The target was an AttH domain-containing protein from Chloroflexota.

Target sequence: MATTNPTDPNKIRLTGENSFIRLTEQSGEAQTTRASHWRVLWSPGGPGHVLFLQSELTDDQVRIYSDNIALSRWLQEEIETFLYADFADENLQVIEAEFSKKGDPSSFWTETIISDEDEIAMSWYDFMEPYMLVVPAGSAAGRPHGVYSCFIPSRKAQLTINGEVASGRVVTDRRGDKDSSSACLAWSETWVRP

Starting minibinder sequence: MKKMNPYEVRNQEIDITIDGIDFQIDVVYRKNKDGTFDFKIQVYATNRDTGEIKVLVVYGVFDADDDDVDDVIEEVVEEAVKELQ

Here is the predicted structure of the unmutated complex.
């Protein structure tokens, strides 16, 4: 007994995962780290991985790591410009990197990004109740796309660069009627155009 | 078959070829507090002759005993594949 809601296939722009970590100062509201991690299964820019990273550990500079430059540029133009415009700066170079994953989304999950000069580890743990995010196209202010995803929020996350740990904490919040946080695994994510 | 813990997330990858069309199917689902299941299915259909790719996403909710989950998923997958044939 299933209730189904198929999407228009001609409107699908991306399928994959977009897991993120945003860390905030212990006693304030200033962001110490913002990381947007993509594992793309299908898009017009092709499949692949991209990490958009801005952190105190990068002197607040944006870095882009990827195994597919065309995907990185497509994500900047089509998606990240609506999420966080600093990640969509076309003048940023894309650093070639290898991506791997390890863990269990009920306990501990790690994404590892290795380039010639950097080893970056993103970890999520202390997970909250997962939920299905459903945002129809045209329903969100400032973003024309619809988004369908499985969010697995975490109460804790860590980001390291070459073993150095970014400071700050995960902030819990509400997304609609769901408890969520600033650090989520976002699995089975689909973006659709209006 | 397998008992699912509350809030456990599972995924399945299914590959099927029908009449020269390769279907790659990614299924994710999780058990809700009330015992129902949220799910999402992504289907990638590649026509071997033309190289054309079609993508369909279906999401929803189903109510089933844990032992019946695989049967419900199979039914939804079959309907999604039929849609893209």
């Amino acid at each position: 007994m299933a209730t189904t809601n198929p999407t228009d296939p001609n409107k699908i722009r991306l399928t994959g995962e977009n897991s993120f970590i945003r860390l905030t100062e212990q006693s304030g509201e200033a962001q110490t780290t913002r990381a947007s991690h993509w594992r793309v299964l299908w898009s017009p820019g092709g499949p692949g991985h991209v990490l958009f990273l801005q952190s105190e550990l990068t002197d607040d500079q944006v870095r882009i790591y990827s195994d597919n430059i065309a995907l990185s540029r497509w994500l900047q133009e089509e998606i990240e410009t609506f999420l966080y415009a600093d990640f969509a700066d076309e003048n940023l170079q894309v650093i070639e990197a290898e991506f791997s994953k390890k863990g269990d989304p009920s306990s501990f999950w790690t994404e590892t990004i290795i380039s010639d000069e950097d080893e970056i580890a993103m970890s999520w743990y202390d997970f909250m109740e997962p939920y299905m995010l459903v945002v129809p196209a045209g329903s969100a202010a400032g973003r024309p796309h619809g988004v369908y995803s499985c969010f697995i929020p975490s109460r804790k996350a860590q980001l390291t660069i070459n073993g150095e740990v970014a400071s700050g904490r995960v902030v819990t919040d509400r997304r609609g009627d769901k408890d969520s946080s600033s650090a989520c695994l976002a699995w089975s994510e689909t973006w659709v155009r209006p | 078959m397998k008992k699912m813990n509350p809030y456990e997330v599972r995924n399945q990858e299914i590959d099927i070829t029908i009449d020269g069309i390769d279907f790659q199917i990614d299924v994710v689902y999780r058990k809700n507090k009330d015992g129902t299941f949220d799910f999402k299915i992504q289907v990638y259909a590649t026509n071997r002759d033309t190289g054309e790719i079609k993508v369909l996403v279906v999401y929803g909710v189903f109510d089933a005993d844990d032992d019946d989950v695989d049967d419900v998923i199979e039914e939804v997958v079959e309907e999604a594949v039929k849609e893209l044939q």

All structures were predicted, and every binding outcome was computed from them rather than measured.

Step 1 changed binder Val55, in strand 4, to Met. The valine had no assignable contacts, since the starting design could not be placed reliably on the target. The variant was predicted to bind about as well. Its placement was also uncertain, and the starting design remained the current lead.

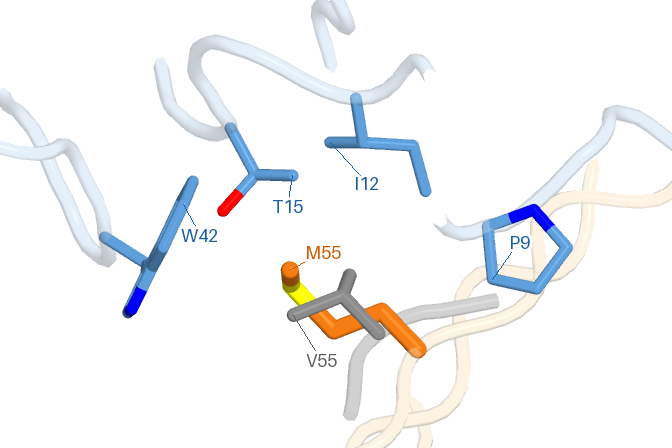
Val55 to Met with target Pro9, Ile12, Thr15 and Trp42, showing the old side chain in gray, the new in orange and target residues in blue. Here and below, any dashes link polar atoms that lie close in one sampled model; the description keeps to bonds found in a majority of the models.

Step 2 changed Phe62, also in strand 4 and without known partners, to Tyr. Once tyrosine was introduced, the modelled interaction persisted essentially unaltered. The added hydroxyl did not settle the binding mode.

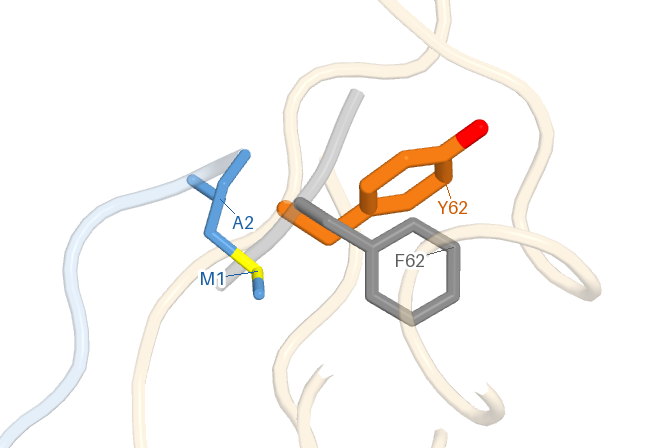
Phe62 to Tyr with target Met1 and Ala2.

Step 3 changed Val58, another strand 4 residue with undefined contacts, to Pro. The mutation compromised predicted affinity. No reliable complex emerged, but proline lacks a backbone NH and may have disrupted the strand.

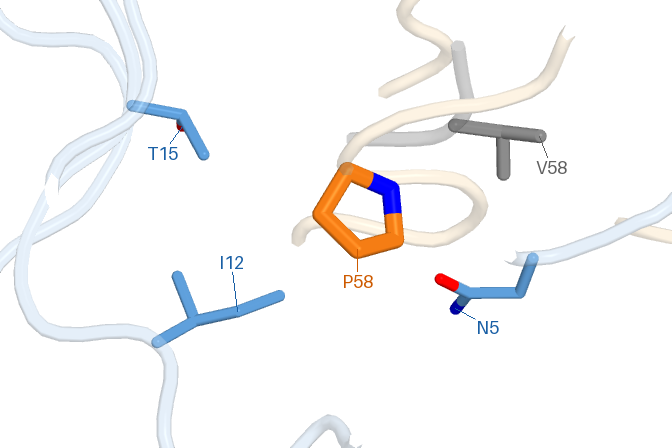
Val58 to Pro with target Asn5, Ile12 and Thr15, the old binder overlaid on the new pose.

Step 4 changed Tyr7, in strand 1 and likewise without assigned partners, to Pro. This variant was expected to bind much like the current lead. Its position stayed unresolved, leaving no contacts to interpret.

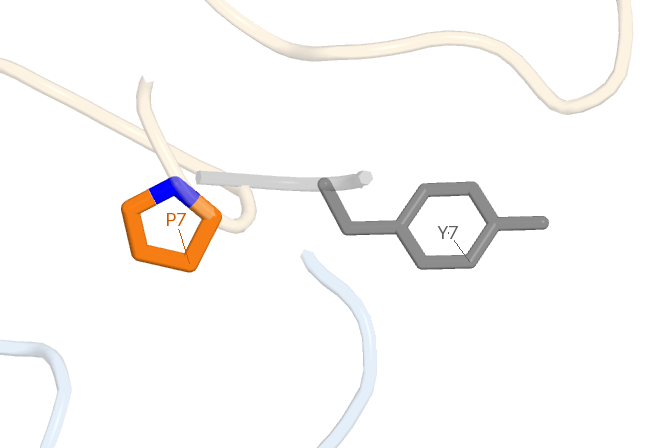
Tyr7 to Pro, the old binder overlaid on the new pose.

Step 5 changed Asp63, a loop residue with unknown contacts, to Phe. With phenylalanine in place, the predicted interaction weakened. The binder still lacked a dependable placement, so the cause was unclear.

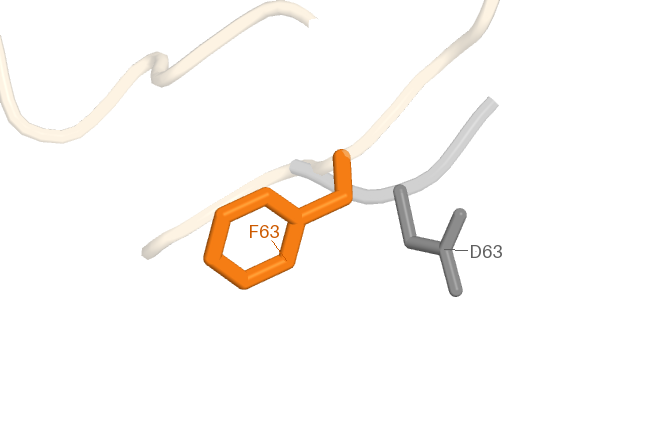
Asp63 to Phe, the old binder overlaid on the new pose.

Step 6 changed Arg30, in strand 2 and without defined partners, to Phe. The mutation greatly boosted predicted affinity. The binder now adopted a well-defined pose, with Phe30 against target Pro130, Tyr131, Met132 and Cys150. This largely nonpolar patch probably suited an aromatic ring far better than a charged group that is costly to bury. The variant became the current lead.

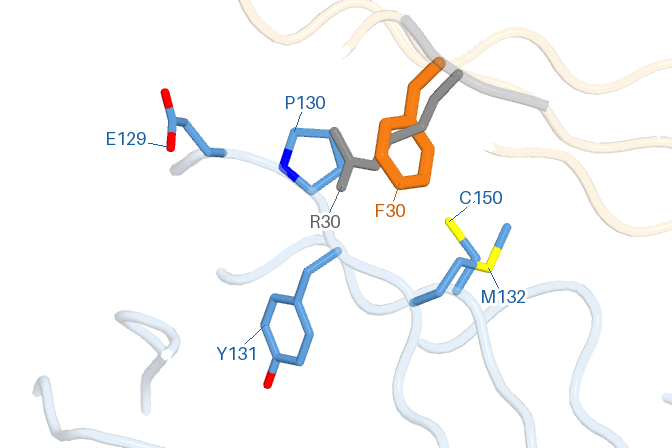
Arg30 to Phe with target Glu129, Pro130, Tyr131, Met132 and Cys150.

Step 7 combined Tyr7 to Gly with Asp26 to Ser. Tyr7 had rested against target Glu129 and Pro130, while Asp26, in strand 2, grazed target Leu41 and Ser188. The variant was predicted to bind better and became the current lead. Gly7 only brushed target Ser106 and Pro130, and Ser26 made no lasting contact. Binder Val9 gained packing against target Pro105 and a backbone hydrogen bond to Ser106. However, binder Glu13 approached the like-charged target Glu17, and binder Val28 and Gln42 lost contacts with target Ser188 and Thr190, respectively. Removing the bulky tyrosine may have let strand 1 settle closer, although neither mutation was tested alone.

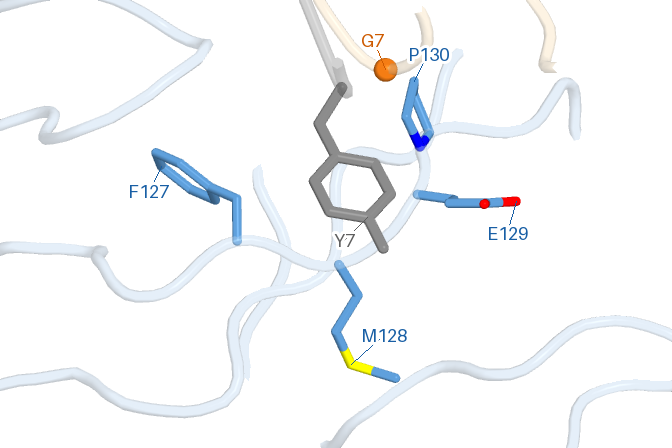
Tyr7 to Gly with target Phe127, Met128, Glu129 and Pro130.

Step 8 changed Val76, a helix residue that skimmed target Ala2, to Ile. Once it was introduced, the computed interaction stayed about the same. Ile76 was equally peripheral, and new contacts from binder Phe39 to target Thr4 and binder Lys40 to the target Tyr148 backbone brought no evident benefit. Val76 was retained.

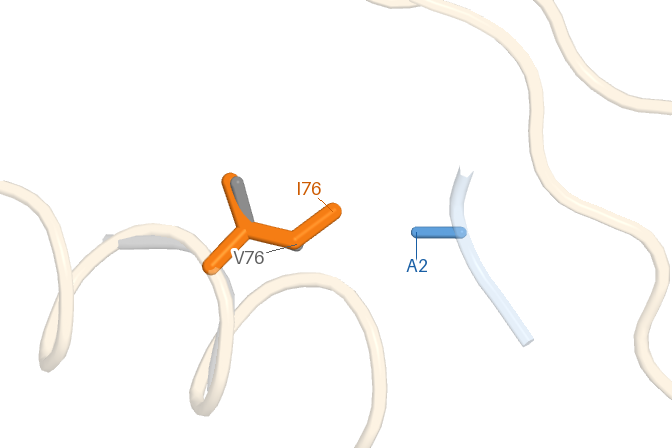
Val76 to Ile with target Ala2.

Step 9 combined Lys40 to Gln with Val61 to Thr. Lys40, in strand 3, had lain against target Met132, Tyr148 and Ser188 and hydrogen-bonded to Ser188 and Thr190. Val61, in strand 4, paired backbone to backbone with target Thr3. The mutations compromised predicted affinity and were dropped. Thr61 preserved the pairing, but Gln40 lost Met132 and Tyr148, and binder Gln42 lost its hydrogen bond to target Ser188. Losing lysine's reach and charge was a plausible cause, though Thr61 could have contributed.

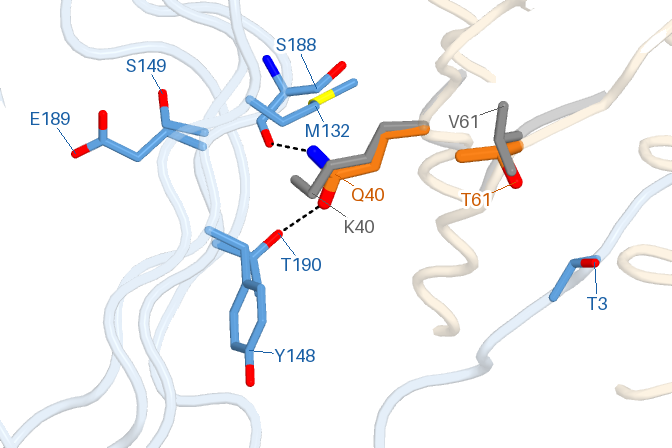
Lys40 to Gln and Val61 to Thr with target Thr3, Met132, Tyr148, Ser188 and Thr190.

Step 10 changed Glu13 to Asp. This strand 1 glutamate had formed a salt bridge with target Lys101 while lying near target Glu17. The variant was predicted to bind about equally well and was not kept. Asp13 held the bridge and avoided Glu17, a relief perhaps offset by lost packing between binder Val57 and target Thr7.

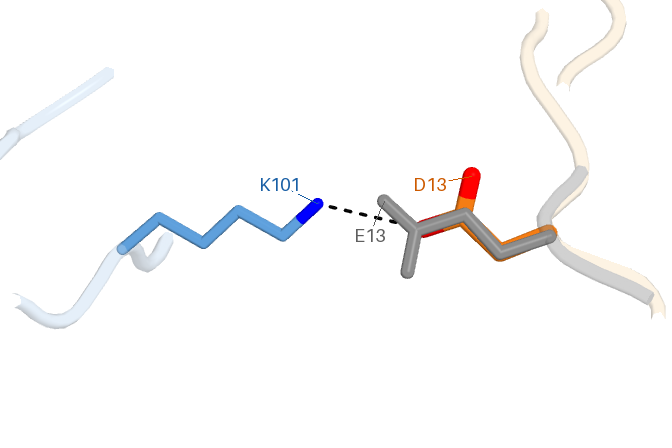
Glu13 to Asp with target Lys101.

Step 11 combined Phe30 to Ala with Val58 to Leu. Phe30 had covered the target patch around Tyr131, and Val58 had contacted target Thr4 and Pro6. Once both were introduced, the modelled interaction weakened sharply, and the pair was discarded. The binder could no longer be placed reliably. Loss of the ring was a likely cause, but this step could not separate the mutations.

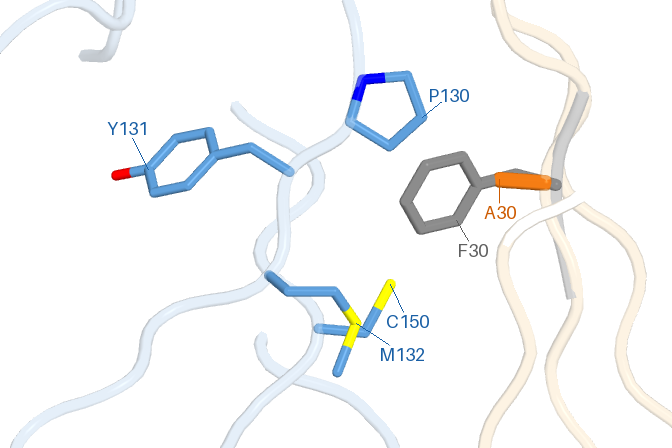
Phe30 to Ala with target Pro130, Tyr131, Met132 and Cys150.

Step 12 combined Lys33 to His with Lys40 to His. Lys33, in a loop, had formed a salt bridge with target Glu129, while Lys40 spanned target Met132, Tyr148, Ser188 and Thr190. The mutations reduced predicted affinity and were not retained. His33 replaced the bridge with a hydrogen bond. His40 kept the packing and added target Ser149, but hydrogen-bonded only to the Ser188 backbone. Binder Val28 gained target Trp187, whereas binder Gln42 lost its bond to target Ser188 and binder Val57 its packing against target Thr7. Shorter and mostly neutral, histidine probably substituted poorly for lysine at one or both sites.

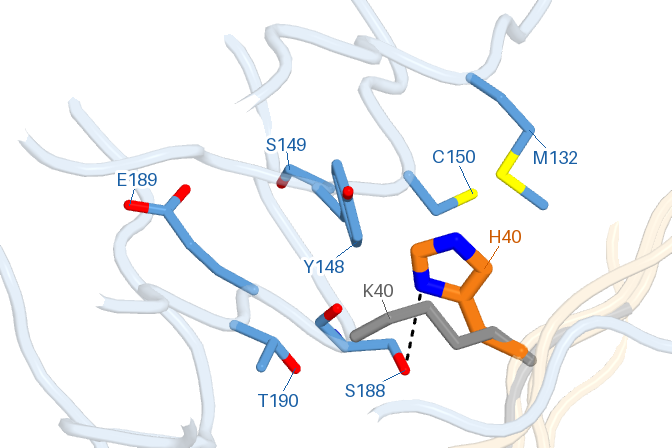
Lys40 to His with target Met132, Tyr148, Ser149, Ser188 and Thr190.

Step 13 changed Phe30 to Ala alone, where the ring had met target Pro130, Tyr131, Met132 and Cys150. The variant was predicted to bind far worse and was set aside. The defined pose vanished even with Val58 intact, suggesting that a methyl group was too small to cover this patch.

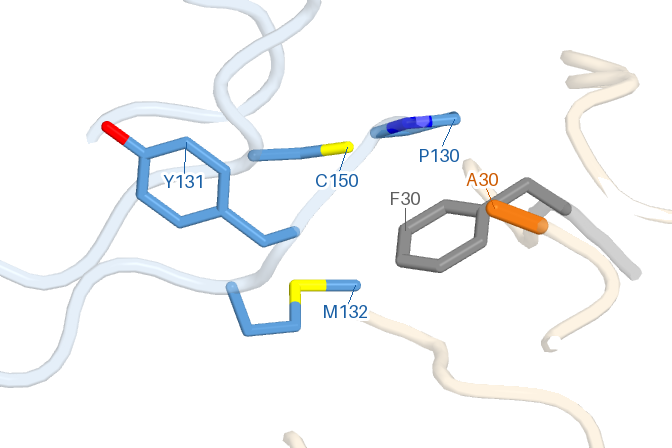
Phe30 to Ala with target Pro130, Tyr131, Met132 and Cys150.

Step 14 changed Glu8, a strand 1 residue in marginal contact with target Ser106, to Arg. With arginine present, the predicted interaction weakened, so Glu8 stayed. Arg8 formed a salt bridge with target Asp104, but the contact shifts of step 7 reversed, costing binder Val9 its hold on target Pro105 and Ser106. The bridge may have drawn the strand out of a better position.

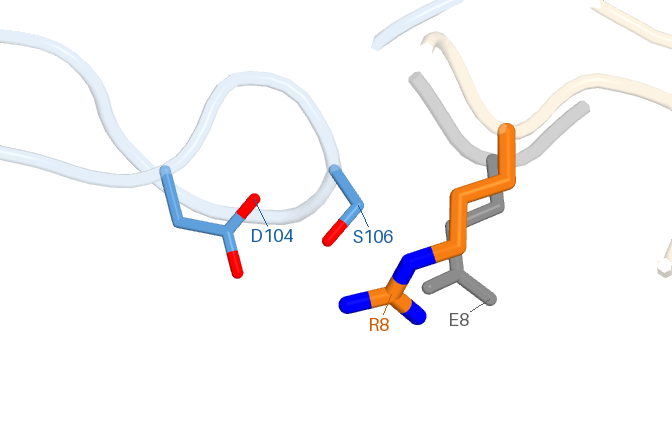
Glu8 to Arg with target Asp104 and Ser106.

Step 15 changed Tyr44, which lay in strand 3 against target Leu41 and Trp42, to Val. The mutation boosted predicted affinity and joined the current lead. Val44 touched only Leu41, while binder Val28 gained target Trp187 and binder Phe30 lost target Met132. The contacts alone did not explain the gain, though a compact, strand-favoring valine may have let the sheet sit more comfortably.

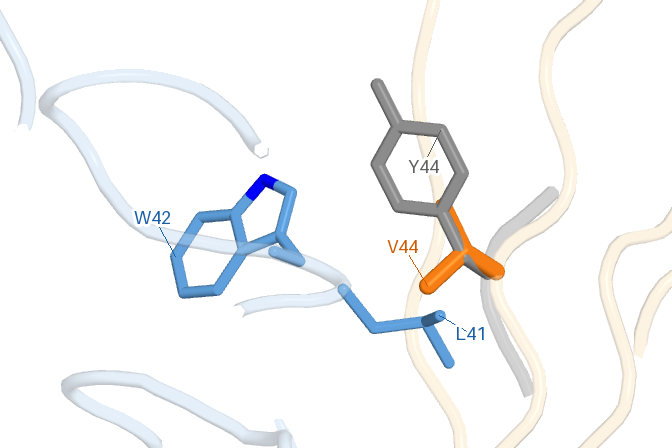
Tyr44 to Val with target Leu41 and Trp42.

Step 16 changed Asn11, a strand 1 residue resting on target Trp187, to Ile. The variant was expected to bind about the same and was not adopted. Ile11 additionally reached target Pro105 and Trp109, binder Phe30 and Asp38 met target Met132, and binder Lys40 bonded to the target Tyr148 backbone. Why these additions brought no advantage was unclear.

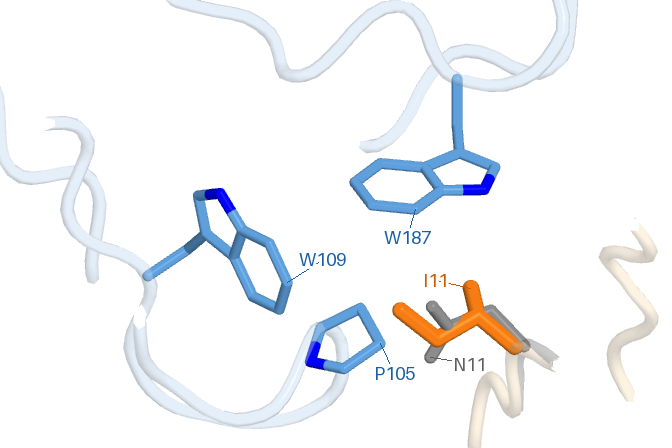
Asn11 to Ile with target Pro105, Trp109 and Trp187.

Step 17 combined Ile41 to Asn, in strand 3, with Asp63 to Met, in a loop. The old residues had only grazed target Ser188 and Met1, respectively. Once both were introduced, the computed interaction was essentially unchanged, and neither was kept. Asn41 had no stable target partner and Met63 remained marginal, which may explain the indifference, although binder Val44 and Ile53 gained target Trp42 and binder Phe30 regained target Met132.

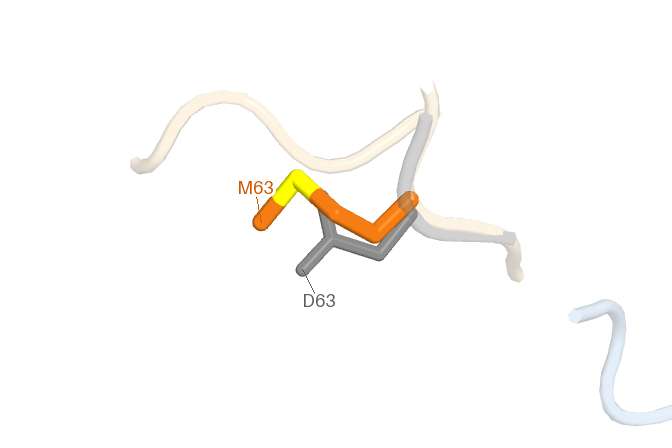
Asp63 to Met, with no target residue near enough to draw.

The best design came from step 15 and carried Tyr7 to Gly, Asp26 to Ser, Arg30 to Phe and Tyr44 to Val. It was predicted to bind far better than the starting design, with a confidently modelled interface.

Final sequence: MKKMNPGEVRNQEIDITIDGIDFQISVVYFKNKDGTFDFKIQVVATNRDTGEIKVLVVYGVFDADDDDVDDVIEEVVEEAVKELQ

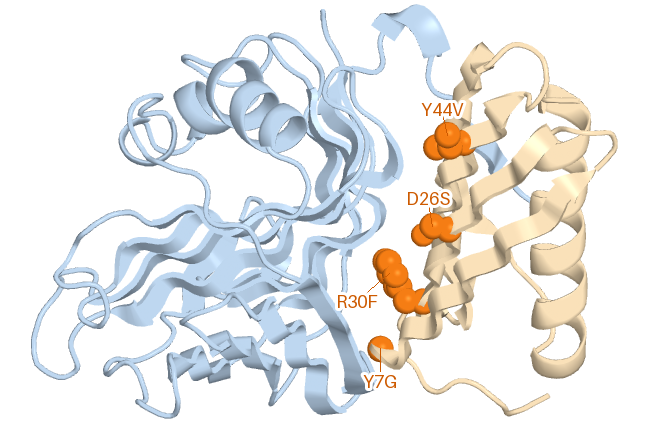
The final complex, with the target in pale blue, the binder in pale orange and side chains differing from the start as orange spheres.

Above all, the predictions favored a large nonpolar side chain, here phenylalanine, at binder position 30, facing target Pro130, Tyr131 and Cys150. Compact valines supplied further packing: Val9 against target Pro105, Pro130 and Ile152, Val28 against target Cys150 and Trp187, Val55 against target Trp42, and Val44, preferred over tyrosine, against target Leu41. Binder Val57, Tyr59 and Val61 paired their backbones with target Thr7, Asn5 and Thr3.

The favored polar arrangement had binder Lys40 reaching target Ser188 and Thr190, binder Gln42 bonding to target Thr15, Gly16 and Ser188, binder Lys33 opposite target Glu129, and either acidic residue at position 13 opposite target Lys101. Binder Gly7 and Ser26 were supported only as a pair. The predictions argued against alanine or arginine at binder position 30, proline at 58, phenylalanine at 63 and arginine at 8, and against both double mutants that removed Lys40. Extra contacts alone did not ensure better predicted binding.